A minibinder for a YbjN domain-containing protein from Brevibacterium

The target is a YbjN domain-containing protein from Brevibacterium, and the sequence used may be one domain of it. Its binding site combines a strand available for backbone pairing with the face of a neighbouring helix.

Target sequence: MARFKKKPEAPAEVTLERIAQSLQSKDINHQLFESEDGHPATLFVPVDDVQITIMLDGGWLWVSGKRFDTPLTQERGPEVLGWLNSFMSSTRFGTGVVTLDTDTGCYDLHYNAYFPVEEGLHDDQLDEYILAGVNCVLDDVVSFCSHFQIPVTPG

Starting binder, 93 residues: KRIITFVMPKGSDPEVIEKQLAEYFAEFGDLPELLNKPLEDFTPEEREALRRAVIELLENGDYEALNALMQLLINNEEKLMQFWQSVMEYAQQ

The predicted pose of the binder on its target:
């Protein structure tokens, strides 16, 4: 019998396997895409019309929420930029990105939450970071769509 | 160039953005002076300079400088509209 040598658990290296285990433990559907053409491996987490990707890059945990092809006219660009700037400057975590495809006239939304993980994390911290990131980027996309009256179609 | 990207970095200091932009715009002539006065005081020549700067940044694919310019203008509705008109002009070429 190990004599209560159980010390406080040291933070362990964050890996995509640990992230996938955290997602699985919460019954969150996900798919692994292997590293390809210089791009790091990613976990894909589809939630309705929001494409969530989770990856590790440069000692950072990245959680990205993406919504493509929003049906806003190009004339609304100043409104989109102004709102997004105000929204991200208030209390939001991470960065907000909007891209305009000038041929289709559609805007793509990309919200990113990121956390430093180079020192490793305890399992409870990792679970918290994953949920915080996923919920943050989902809330960001939903907030944009709600403001601009864009439907979010259940997947 | 069919994709135009705008990034809203949280926590960026406006003073840092202005410094980065000033370095970029040293190559575009009068633009730094344009940024220091209200749009209503622009001459037709000054409006043209802003338009050319936006279009040149887009033609060169210099989205870092483009975003810096957008951030400097974001709180002035009239300048942001002028900026956006130049973006749309580029997109229609």
């Amino acid at each position: 019998m190990a004599r209560f040598k159980k010390k406080p658990e040291a933070p362990a290296e964050v890996t995509l396997e640990r992230i996938a285990q955290s997602l699985q433990s919460k019954d969150i559907n996900h798919q692994l895409f292997e590293s390809e053409d210089g791009h790091p491996a990613t976990l894909f987490v589809p939630v309705d019309d929001v494409q969530i990707t989770i990856m590790l890059d440069g000692g950072w945990l990245w959680v990205s929420g993406k919504r493509f092809d929003t049906p806003l006219t190009q004339e609304r660009g100043p409104e989109v930029l102004g709102w997004l700037n105000s929204f991200m400057s208030s209390t939001r975590f991470g960065t907000g990105v909007v891209t305009l495809d000038t041929d289709t006239g559609c805007y793509d939304l990309h919200y990113n939450a990121y956390f430093p993980v180079e020192e490793g994390l305890h399992d409870d911290q990792l679970d918290e970071y994953i949920l915080a990131g996923v919920n943050c980027v989902l809330d960001d996309v939903v907030s944009f769509c709600s403001h601009f009256q864009i439907p979010v179609t259940p997947g | 160039k069919r994709i135009i990207t705008f990034v809203m970095p949280k926590g960026s200091d406006p003073e840092v953005i202005e410094k980065q932009l000033a370095e970029y715009f040293a190559e575009f002539g009068d633009l730094p002076e344009l940024l220091n006065k209200p749009l209503e005081d622009f001459t037709p020549e000054e409006r043209e300079a802003l338009r050319r700067a936006v279009i040149e940044l887009l033609e060169n694919g210099d989205y870092e400088a483009l975003n810096a310019l957008m951030q400097l203008l974001i709180n002035n509705e009239e300048k942001l509209m002028q900026f956006w008109q130049s973006v749309m002009e580029y997109a229609q070429q």

The binder's first strand and the loop before it pair with target G96, V98, L100 and T102. Its fourth and fifth helices lie against the target helix that carries Q74, P78, L81 and N85. All structures and binding effects described here are inferred by computation, not observed. Each mutant is made from, and compared with, the best design so far, called the parent.

1. With V16->G and M88->V, the modelled interface deteriorates sharply. Binder position 16 has no stable contact with the target either way, and binder V88 meets target Q74 as the methionine did. Elsewhere, binder K10 loses hold of target R92. Glycine and valine may destabilise the first and fifth helices, where they sit, but their effects cannot be separated.

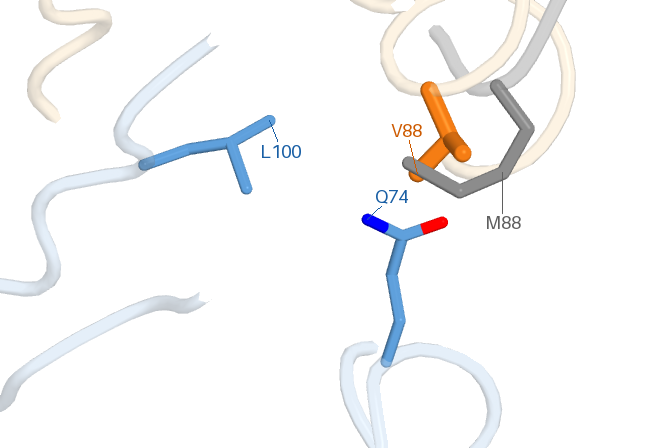
Binder M88->V beside target Q74 and L100, with the old side chain in gray, the new one in orange and target residues in blue. Throughout, dashed lines are the polar contacts of just the one model drawn; only those that persist from model to model count as bonds in the text.

2. Q71->P and L80->A make the modelled interface deteriorate severely. In the parent, binder Q71 hydrogen-bonds to target N85 from the fourth helix, and binder L80 rests on target P78 from the fifth. The mutant cannot be placed reliably on the target. Proline may disrupt its helix and alanine offers less hydrophobic surface, so either could be responsible.

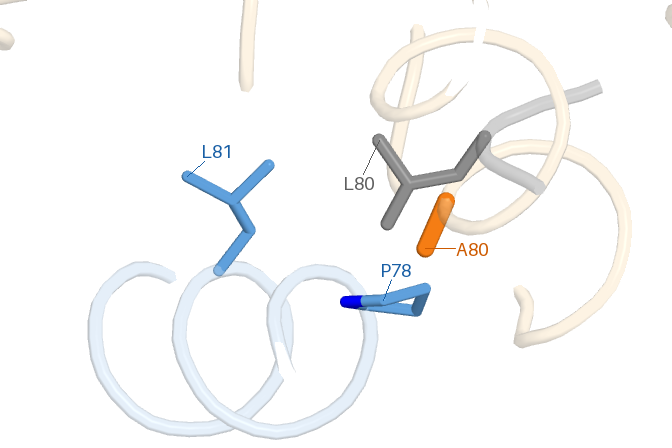
Binder L80->A with target P78 and L81.

3. Combining R2->Y with K10->A causes a large deterioration of the modelled interface. Both are binder loop positions. Y2 keeps the backbone hydrogen bonds to target T102 but lacks arginine's salt bridge to target D103. A10 gives up lysine's contacts along target S90 to F93, including hydrogen bonds, and only grazes the surface. The lost polar contacts may matter, though neither substitution is tested alone.

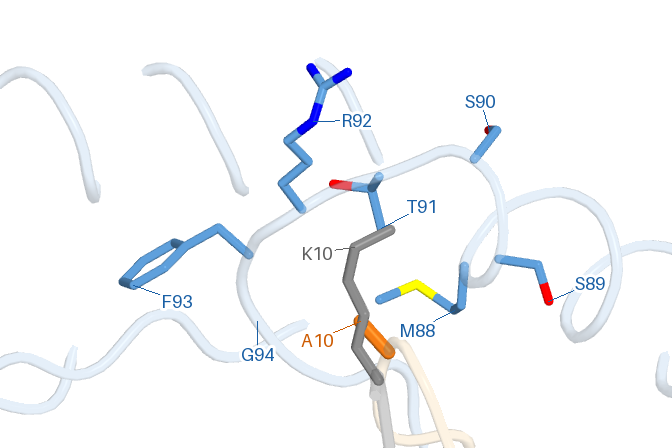
Binder K10->A alongside target M88 through G94.

4. The single substitution M8->F improves the modelled interface. From the binder's strand, F8 touches the same target residues as methionine did (L81, L84, N85 and M88) and keeps the backbone bond to target G96. A rigid aromatic ring probably fills this largely hydrophobic pocket better than a flexible chain. The gain comes even though binder K10 lets go of target T91 and R92. This mutant becomes the parent.

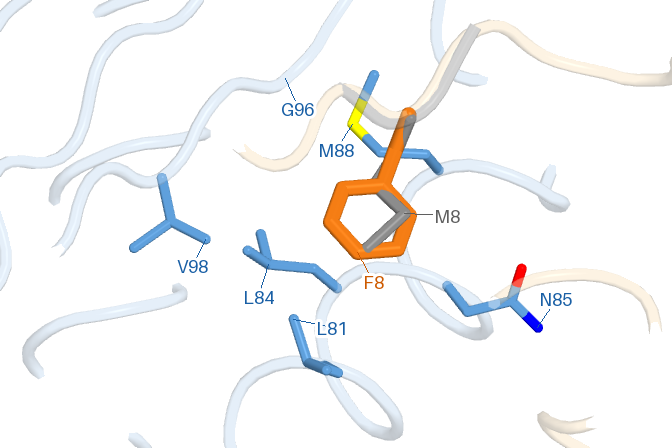
Binder M8->F among target L81, L84, N85, M88, G96 and V98.

5. After M70->T, the modelled interface deteriorates greatly. Both side chains only brush target L81 from the binder's fourth helix, so the contacts do not explain the result. Methionine may support the binder's own packing in a way that a short, polar threonine cannot.

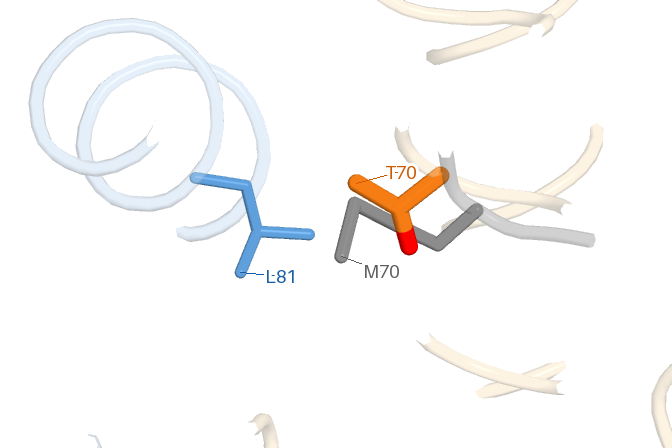
Binder M70->T near target L81.

6. In the mutant carrying R2->K and F8->V, the modelled interface deteriorates markedly. Both binder positions keep their backbone hydrogen bonds, but K2 no longer packs against target T102, and V8 falls short of target L81. An underfilled pocket at binder position 8 is a plausible cause, although this pair does not isolate it.

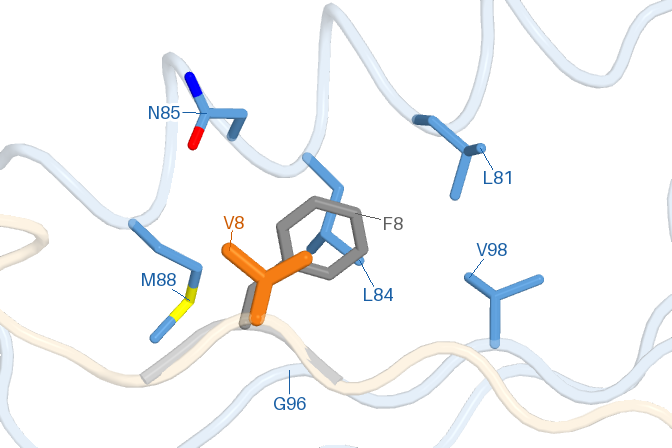
Binder F8->V with target L81, L84, N85, M88, G96 and V98.

7. W84->E together with A91->I brings a severe deterioration of the modelled interface, and no dependable binding position emerges. In the parent's fifth helix, W84 covers target G77, P78, L81 and L100 and hydrogen-bonds to the backbone of target Q74, while binder A91 touches target T102. Replacing a broad ring with a charge on this nonpolar patch seems the likelier problem.

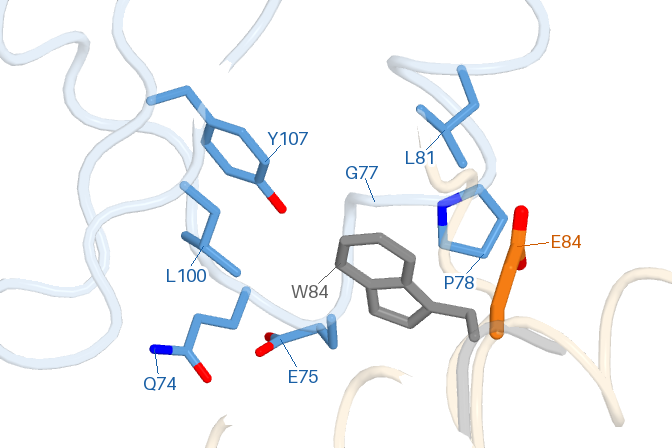
Binder W84->E, overlaid on the parent's pose, with target Q74, G77, P78, L81, L100 and Y107.

8. When R2->L is paired with I3->V, the modelled interface deteriorates. Binder L2 preserves arginine's contacts with target T102. On the binder's strand, I3 lay against target T99 and D101, whereas the shorter V3 only skims target T99 and L100. Binder T5 also trades packing on target T99 for a hydrogen bond. Looser packing along the paired strands may account for the decline.

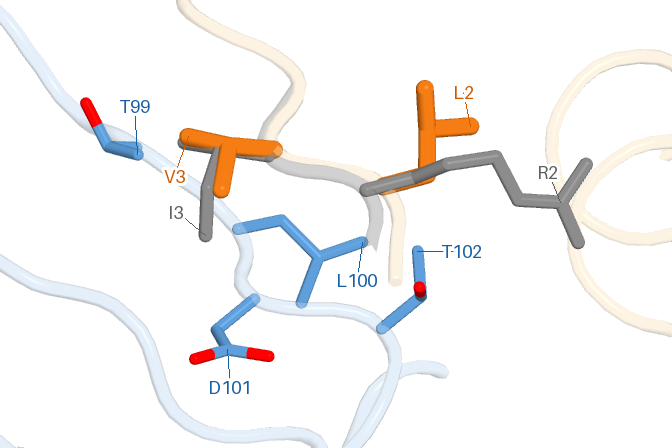
Binder R2->L and I3->V beside target T99, L100, D101 and T102.

9. M70->W makes the modelled interface deteriorate steeply. Tryptophan reaches target L81 and N85, where methionine made only glancing contact with L81, but binder F6 loses its packing against target V98. The bulky ring may crowd its neighbours. Since threonine also fares badly, methionine's size and flexibility appear to suit this position.

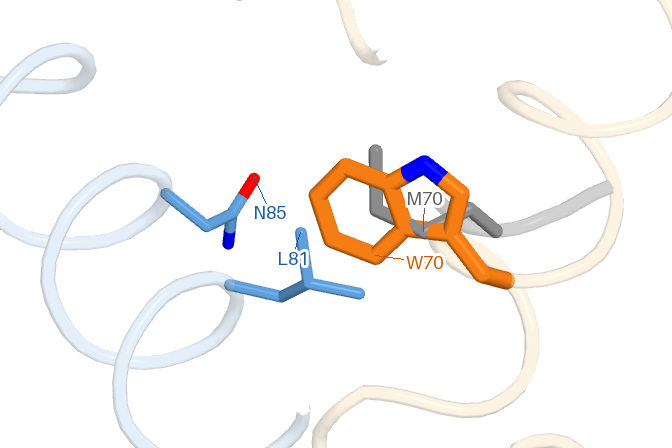
Binder M70->W with target L81 and N85.

10. With I74->Y, the modelled interface deteriorates by a wide margin. From the binder's fourth helix, I74 sits against target L81, G82 and N85, and tyrosine retains only N85. The surface over target G82 probably suits a compact aliphatic group better than a long ring with a polar tip.

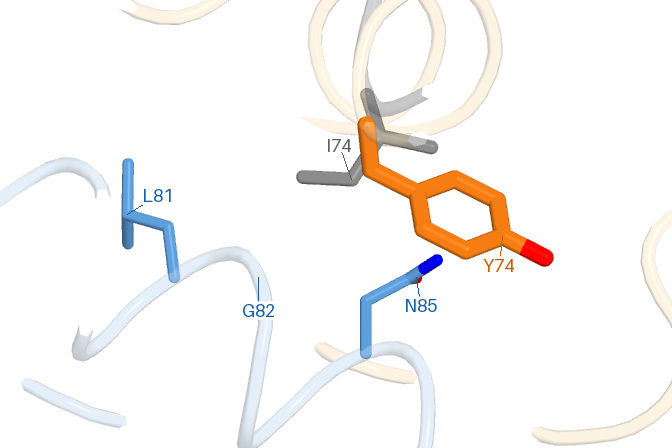
Binder I74->Y facing target L81, G82 and N85.

11. D13->Q and A91->I together improve the modelled interface. Binder position 13, in a loop, makes no lasting target contact before or after. Binder I91 reaches target Q74 and L100 in place of alanine's contact with T102, and binder W84 gains target Y107. Added hydrophobic packing is the visible explanation, but Q13 may contribute indirectly. The result also points to W84->E as the trouble in mutant 7. Both substitutions join F8 in the parent.

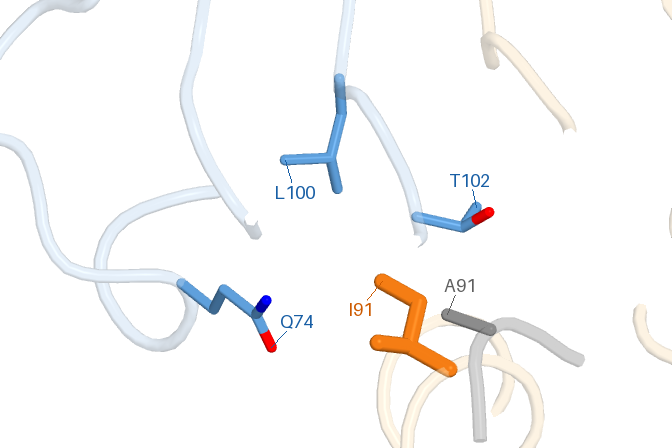
Binder A91->I with target Q74, L100 and T102.

12. R2->K alone leaves the modelled interface essentially unchanged, and the parent is retained. Binder position 2 holds target T102 through its backbone, which lysine can do as well as arginine. This suggests that F8->V drives the decline in mutant 6.

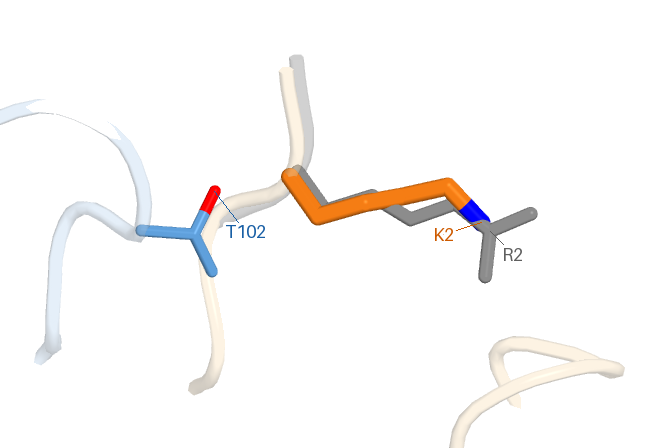
Binder R2->K next to target T102.

13. F8->V with G11->P produces a large deterioration of the modelled interface. Binder V8 keeps target L84 and M88 but loses L81, N85 and the backbone bond to G96, and binder F6 comes away from target V98. Binder loop position 11 has no persistent contact in either form. The losses cluster around the pocket, which again suggests that valine is too small.

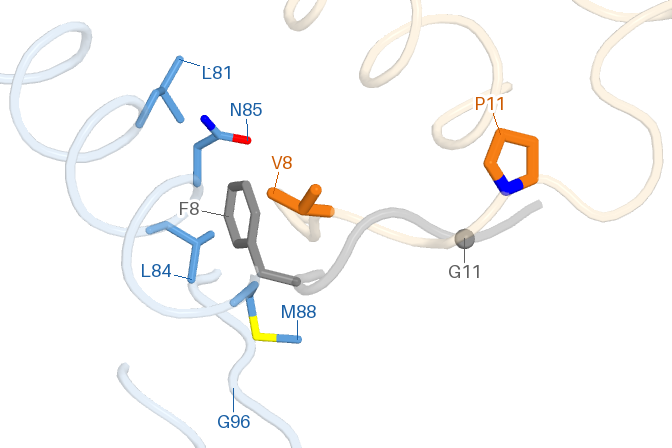
Binder F8->V and G11->P with target L81, L84, N85, M88 and G96.

14. Under I3->K and F8->V, the modelled interface deteriorates. Binder K3 still lies against target T99 and D101, while V8 loses target L81 and M88. New hydrogen bonds form from binder T5, K10 and N75 to target T99, G94 and N85, respectively. They apparently cannot make up for the missing ring.

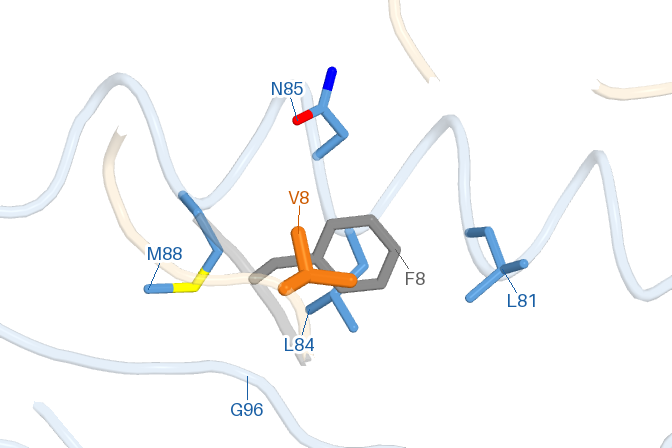
Binder F8->V among target L81, L84, N85, M88 and G96.

15. With K1->R and F8->Y, the modelled interface deteriorates sharply. At the binder's N terminus, R1 adds a salt bridge to target D101. Binder Y8 keeps all of phenylalanine's contacts and adds packing on target G96 and a hydrogen bond to the backbone of target L81. These gains do not explain the outcome. Burying a hydroxyl in a tight pocket may be costly, but R1 cannot be ruled out.

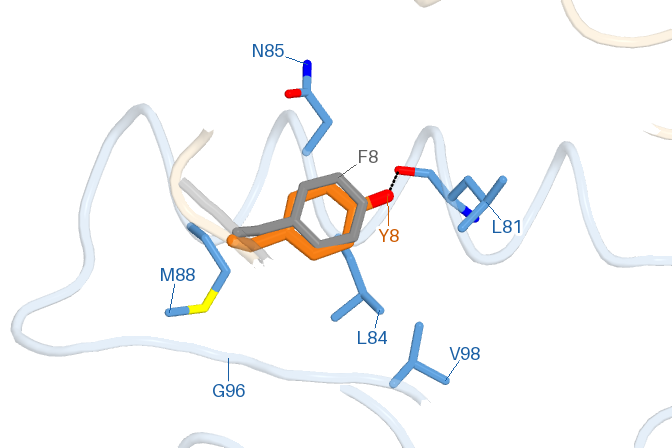
Binder F8->Y with target L81, L84, N85, M88, G96 and V98.

16. Pairing R2->K with G11->P improves the modelled interface. Binder K2 keeps the same bonds to target T102, and P11 makes no stable contact. Between them, binder I4, T5 and V7 gain packing on target L100, V97 and T95, respectively, although binder T5 loses target T99 and binder I91 loses target Q74. Because R2->K alone is neutral on this parent, proline probably helps, alone or with lysine, perhaps by stiffening the loop after the strand. Both substitutions are kept.

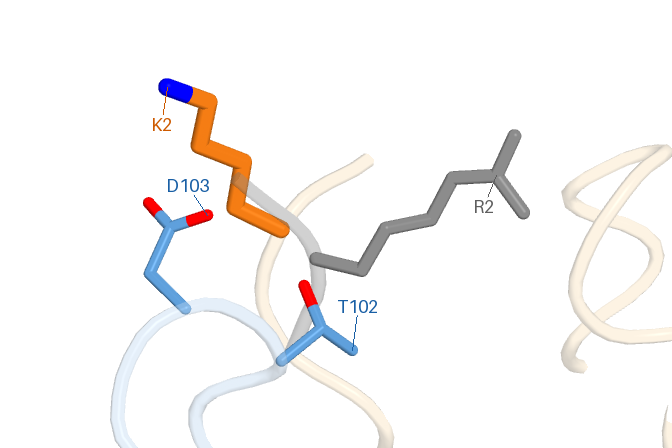
Binder R2->K beside target T102 and D103.

Mutant 16 is the best design overall. It carries R2->K, M8->F, G11->P, D13->Q and A91->I, and its modelled interface is confidently predicted and greatly improved over the start.

Final sequence: KKIITFVFPKPSQPEVIEKQLAEYFAEFGDLPELLNKPLEDFTPEEREALRRAVIELLENGDYEALNALMQLLINNEEKLMQFWQSVMEYIQQ

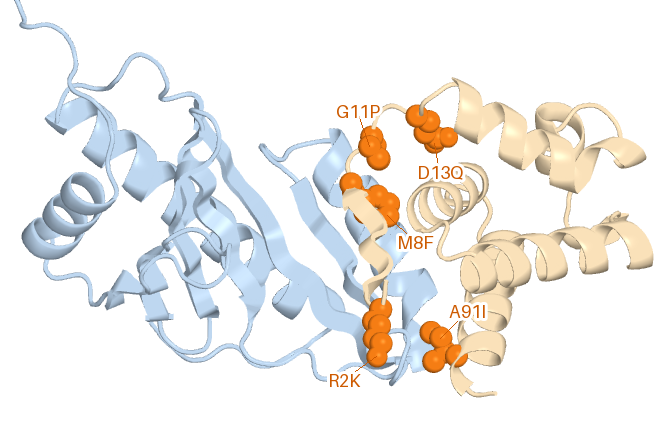
The whole final complex, with the target in pale blue, the binder in pale orange and side chains that differ from the start as orange spheres.

For this target, the predictions favor a binder whose positions 2, 4, 6 and 8 pair through the backbone with target T102, L100, V98 and G96. Binder position 8 does best with phenylalanine in the pocket formed by target L81, L84, N85 and M88, and every mutant with valine or tyrosine there loses ground. Binder position 2 accepts arginine or lysine, position 3 seems to need enough length to reach target T99 and D101, and proline appears useful at loop position 11.

On the binder's helices, the predictions favor the broad ring of W84 over target G77, P78, L81 and L100, with L80 alongside. They also favor a compact I74 against target L81 and N85, methionine at position 70, and probably isoleucine at 91 near target L100. They argue against a charge at binder position 84, bulky aromatics at 70 or 74, threonine at 70 and, less certainly, glycine or proline within the helices. Close hydrophobic fit around target L81 appears to count for more than extra hydrogen bonds or salt bridges.